User: What surface does this 92-residue minibinder cover on the gammaproteobacterial phosphatase NudJ?

Target: MSRNRLHLTVAAVVYYQGRFLLVQERDKLSGREVLNQPAGHMEEDEDLLSAVCREVYEETGLTLLPTAWLGLSQLKASNGHTYVRVNFLFEPDSLPPAFRPQDPDILALHWLSRNELLAQKLPPRSQLVLDAIDLCLAGTRLPLSLIQPLC

Starting binder: MKVKIGDELKSLEEVFEFLLKDEKDKEEVLKKIKEVIAELKSEEGNAYLKKIAKKLGADPKNIKFVDKDGRIYSFGKSTFIFFLHVYADKLQ

Expert: It covers a largely hydrophobic patch around the target's L49, C53, Y57, T63 and L65, along with acidic E46 and D47 and the C-terminal L144, P149 and L150. The binder meets it mainly through its fourth strand and fourth helix. All structures and outcomes here are computed, so the verdicts describe modelled interface quality, untested by experiment.

User: What happens with Y to M at position 73 and F to D at position 82 of the binder?

Expert: This variant is far inferior to the start by the score. Originally Y73 rests on target L49 and L65, and F82 on target C53, T63 and L65. The variant cannot be placed reliably. Burying an aspartate is plausibly costly, but either substitution could contribute.

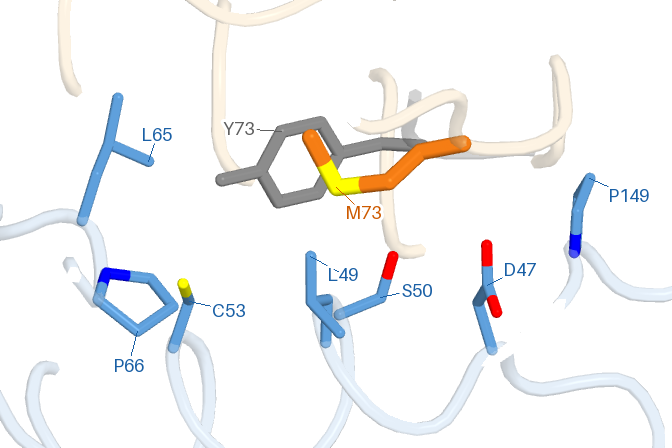
Y to M at position 73, with the old side chain gray, the new one orange, and target residues including L49 and L65 blue. Only one of the repeated predictions is pictured each time, with dashes for its possible hydrogen bonds; the text goes by what most predictions agree on, which may be fewer bonds.

User: And S to L at position 74 with S to D at position 78?

Expert: Also far inferior, with no dependable pose. In the start, S74 hydrogen-bonds to target D47 and the L150 backbone, and S78 to target E46. Leucine lacks a hydroxyl, and aspartate might be repelled by the acidic surface.

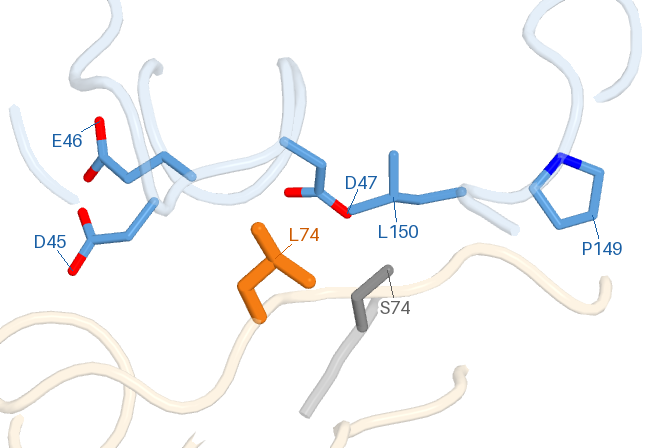
S to L at position 74, near target D47 and L150.

User: How about K to V at position 64 and S to H at position 74?

Expert: The score is about level, so the start remains the current lead. H74 trades serine's side-chain hydrogen bonds for packing on target D47 and L150, keeping the backbone bond to D47. V64 loses a marginal contact with target L150.

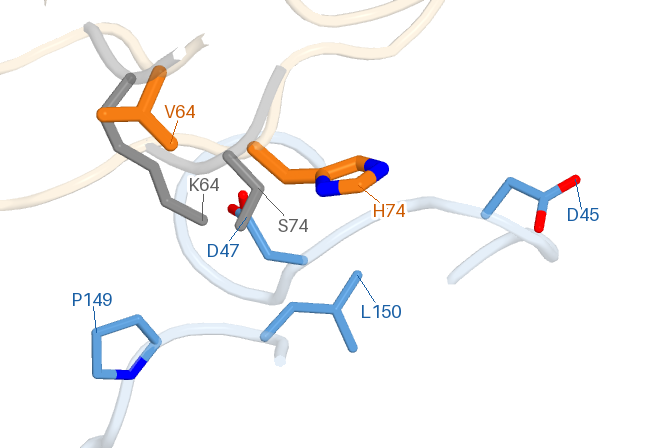
S to H at position 74 and K to V at position 64, with target D47, P149 and L150.

User: What about I to V at position 72 and Y to I at position 73?

Expert: By the score, that pair is far inferior. Both substitutions shrink strand residues, I72 against target P149 and Y73 against target L49 and L65. Poorer packing is a reasonable guess, though no trustworthy pose shows it.

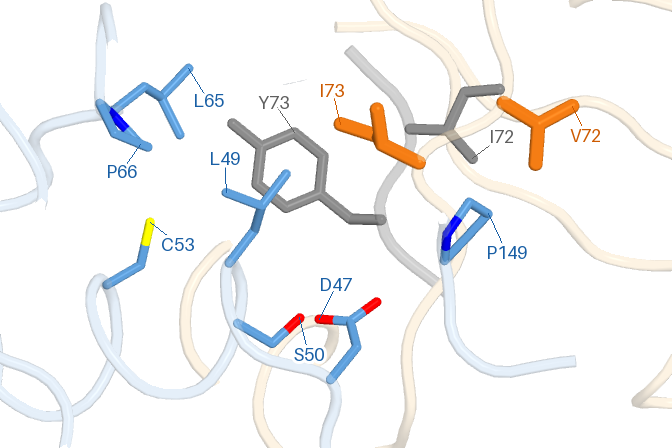
Y to I at position 73 and I to V at position 72, laid onto the earlier design's pose beside target L49, L65 and P149.

User: D to N at position 69 with T to S at position 79?

Expert: This variant is superior by the score and becomes the current lead. N69, in a loop, grazes target P66 and T67, where aspartate had no stable contact. S79 gives up threonine's hydrogen bond to target S50. Target L65 gains binder M1 and D67 as partners but loses Y73. These mixed changes do not clearly explain the gain.

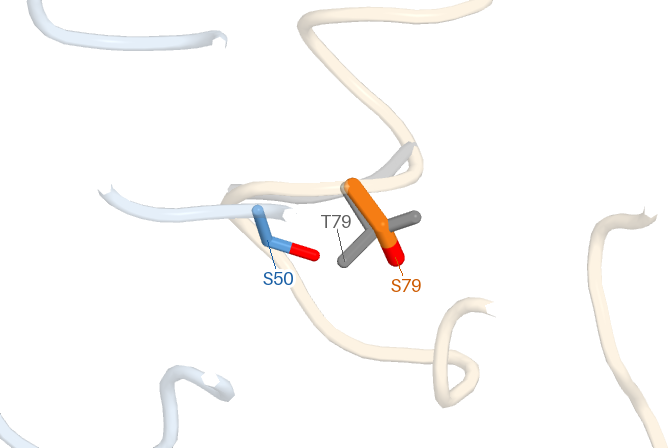
T to S at position 79, beside target S50.

User: What follows from F to M at position 82 and H to L at position 85?

Expert: The result is inferior to the current lead. M82 still meets target C53 and L65 but no longer T63. L85 lies against target Y57 without histidine's hydrogen bond. Either loss may matter.

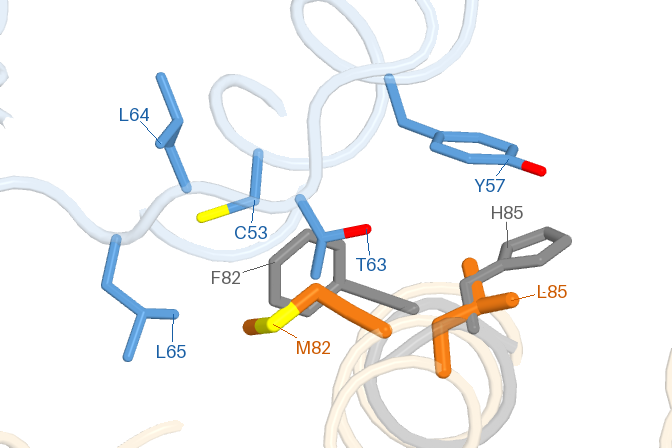
F to M at position 82 and H to L at position 85, with target C53, Y57, T63 and L65.

User: And N to K at position 46 with F to Y at position 82?

Expert: It is inferior by the score. Binder K46 turns a faint contact with target D45 into a salt bridge. Y82 reaches target Y57 and hydrogen-bonds to the L64 backbone, but leaves L65. The added polar contacts may not repay that lost hydrophobic packing.

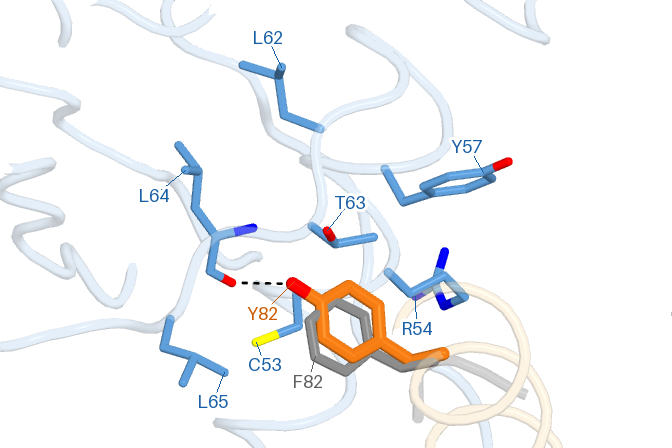
F to Y at position 82, among target C53, Y57, L64 and L65.

User: How do D to V at position 67 and F to Y at position 83 fare?

Expert: They come out far inferior. Both original residues lean on target L65, and the variant has no reliable placement. A new hydroxyl may suit that leucine poorly, but its effect cannot be separated from the valine's.

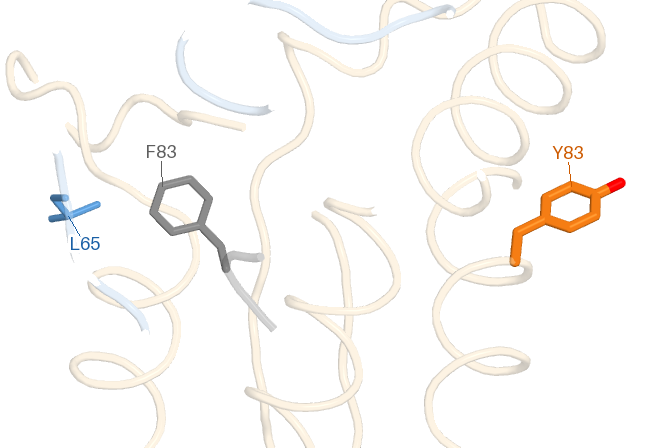
F to Y at position 83, laid onto the earlier design's pose beside target L65.

User: F to A at position 16 with H to E at position 85?

Expert: The score marks this as far inferior. E85 touches target Y57 but loses the hydrogen bond, and binder S74 loses its bond to target L150. Position 16 has no stable target contact before or after, so alanine might instead disturb the binder's own packing.

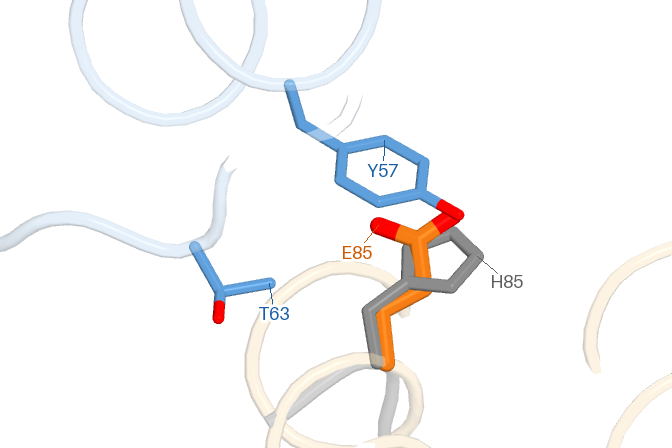
H to E at position 85, near target Y57 and T63.

User: What of D to P at position 67 and F to N at position 82?

Expert: This variant is far inferior, and its pose is uncertain. Both replaced residues contact target L65 in the current lead. Proline could disrupt the third strand, while asparagine removes a broad hydrophobic face.

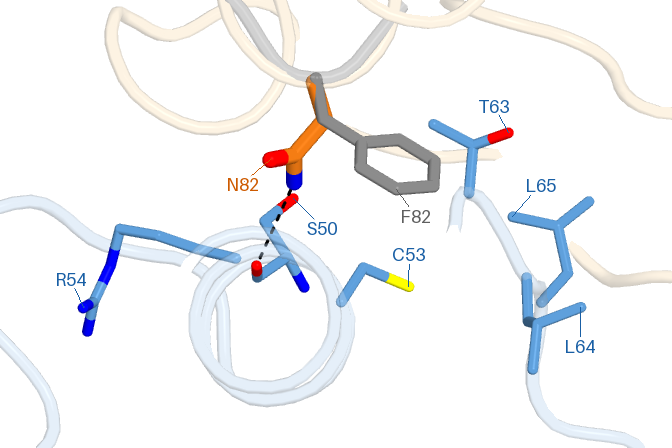
F to N at position 82, near target C53, T63 and L65.

User: And S to G at position 74 with H to E at position 85?

Expert: Far inferior by the score, with no convincing pose. The substitutions replace side chains that hydrogen-bond to target D47, L150 and Y57, and flexible glycine may also loosen the strand.

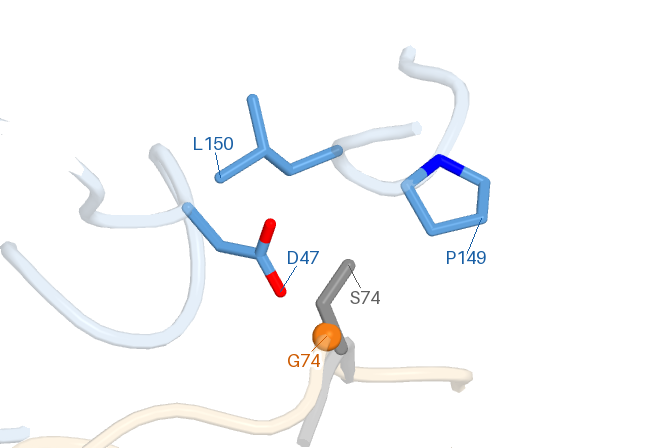
S to G at position 74, beside target D47, P149 and L150.

User: How about R to N at position 71 and I to K at position 72?

Expert: By the score this pair is superior, and it is carried forward in the current lead. N71 keeps arginine's contact with target L144. K72 only brushes target D47, L49 and P149, whereas isoleucine packed on P149, which binder K64 now does. Lysine might suit the nearby acid, but neither substitution can be credited alone.

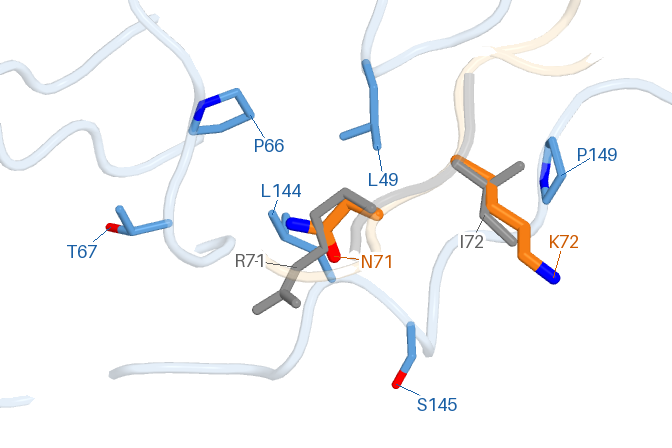
R to N at position 71 and I to K at position 72, with target L49, L144 and P149.

User: K to E at position 4 with S to F at position 74?

Expert: The score is essentially unchanged, and the current lead stays. Position 4 makes no lasting target contact either way. F74 loses serine's side-chain hydrogen bonds but lies against target D45, D47 and L150. As with histidine, the backbone bond to D47 survives, suggesting that the hydroxyl is dispensable.

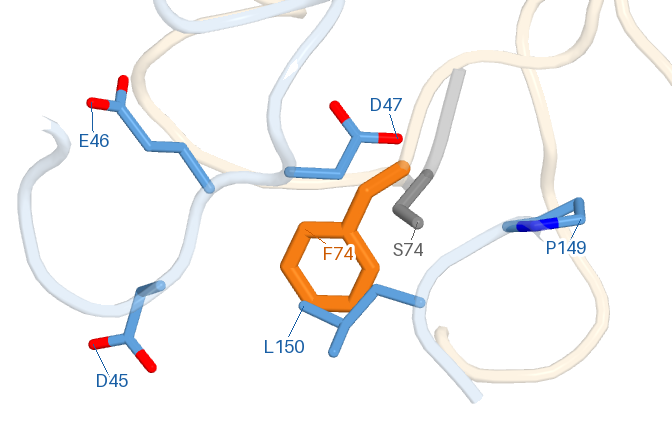
S to F at position 74, near target D45, D47 and L150.

User: What about K to H at position 64 and F to I at position 82?

Expert: This variant roughly ties with the current lead and is not kept. H64 preserves contact with target P149. I82 sits on target S50 and C53, leaving T63 and L65, while binder H85 takes over T63 from V86 and D89. That rearrangement may compensate for the missing ring.

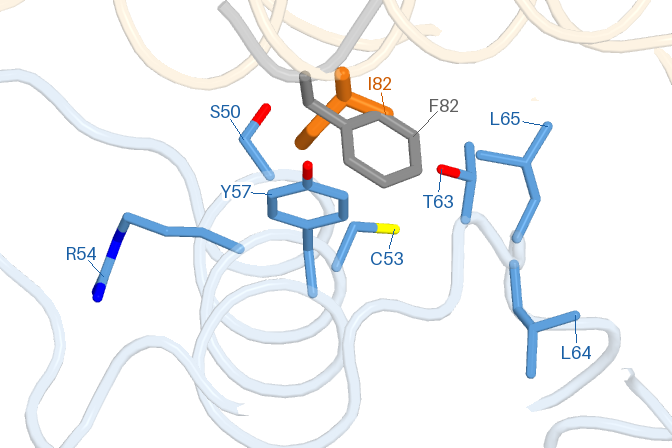
F to I at position 82, among target S50, C53, T63 and L65.

User: And N to V at position 71 with S to Y at position 78?

Expert: It proves inferior by the score. V71 still meets target L144. Y78 spreads over target E43, E46 and R54 but forfeits serine's hydrogen bond to E46, and binder M1 and D67 leave target L65. The bulky ring may fit this charged edge less well.

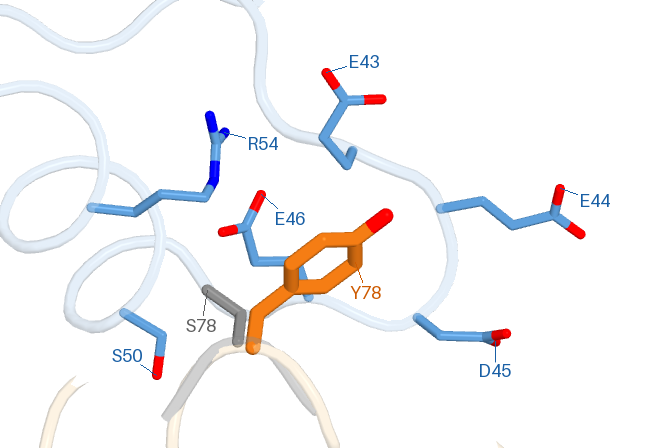
S to Y at position 78, near target E43, E46 and R54.

User: How do K to F at position 72 and F to N at position 82 compare?

Expert: Together they are inferior to the current lead. F72, like lysine, only skims the target. N82 touches target C53 and hydrogen-bonds to the S50 backbone but loses T63 and L65, and binder H85 loses its bond to target Y57. A small polar side chain probably covers this patch poorly.

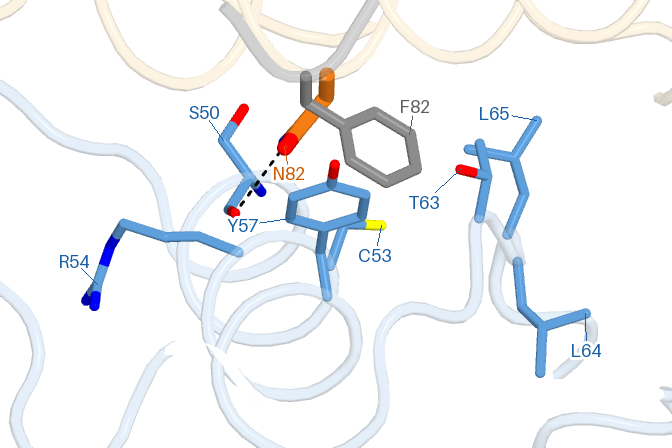
F to N at position 82, with target S50, C53, Y57 and L65.

User: Which design is best overall?

Expert: The best combines D to N at position 69, R to N at position 71, I to K at position 72 and T to S at position 79. It is far superior to the start by the score, with a confidently predicted interface.

Its sequence: MKVKIGDELKSLEEVFEFLLKDEKDKEEVLKKIKEVIAELKSEEGNAYLKKIAKKLGADPKNIKFVDKNGNKYSFGKSSFIFFLHVYADKLQ

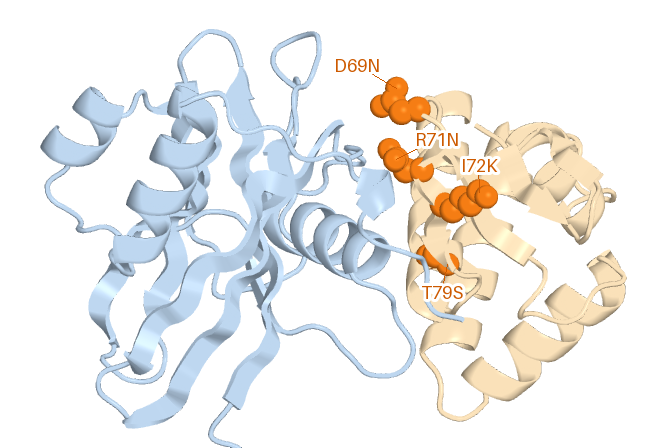
The whole final complex, with the target pale blue, the binder pale orange and side chains that differ from the start as orange spheres.

User: What does this target want from a binder?

Expert: The predictions favor a hydrophobic center, with binder Y73 on target L49, F82 on target C53, T63 and L65, and F83 on target L65. Around it they favor hydrogen bonds from a small S78 to target E46, from H85 to target Y57, and from the backbone of position 74 to target D47. Serine, histidine and phenylalanine all appear acceptable at 74, as does isoleucine at 82. At the binder's margins, polar N69 with S79, and N71 with K72, are preferred despite modest contacts.

Because substitutions come in pairs, the cautions are inferences. The predictions disfavor variants with aspartate, asparagine, tyrosine or methionine at 82, methionine or isoleucine at 73, tyrosine at 83, glycine or leucine at 74, aspartate or tyrosine at 78, and leucine or glutamate at 85, as well as those that may unsettle the binder's fold.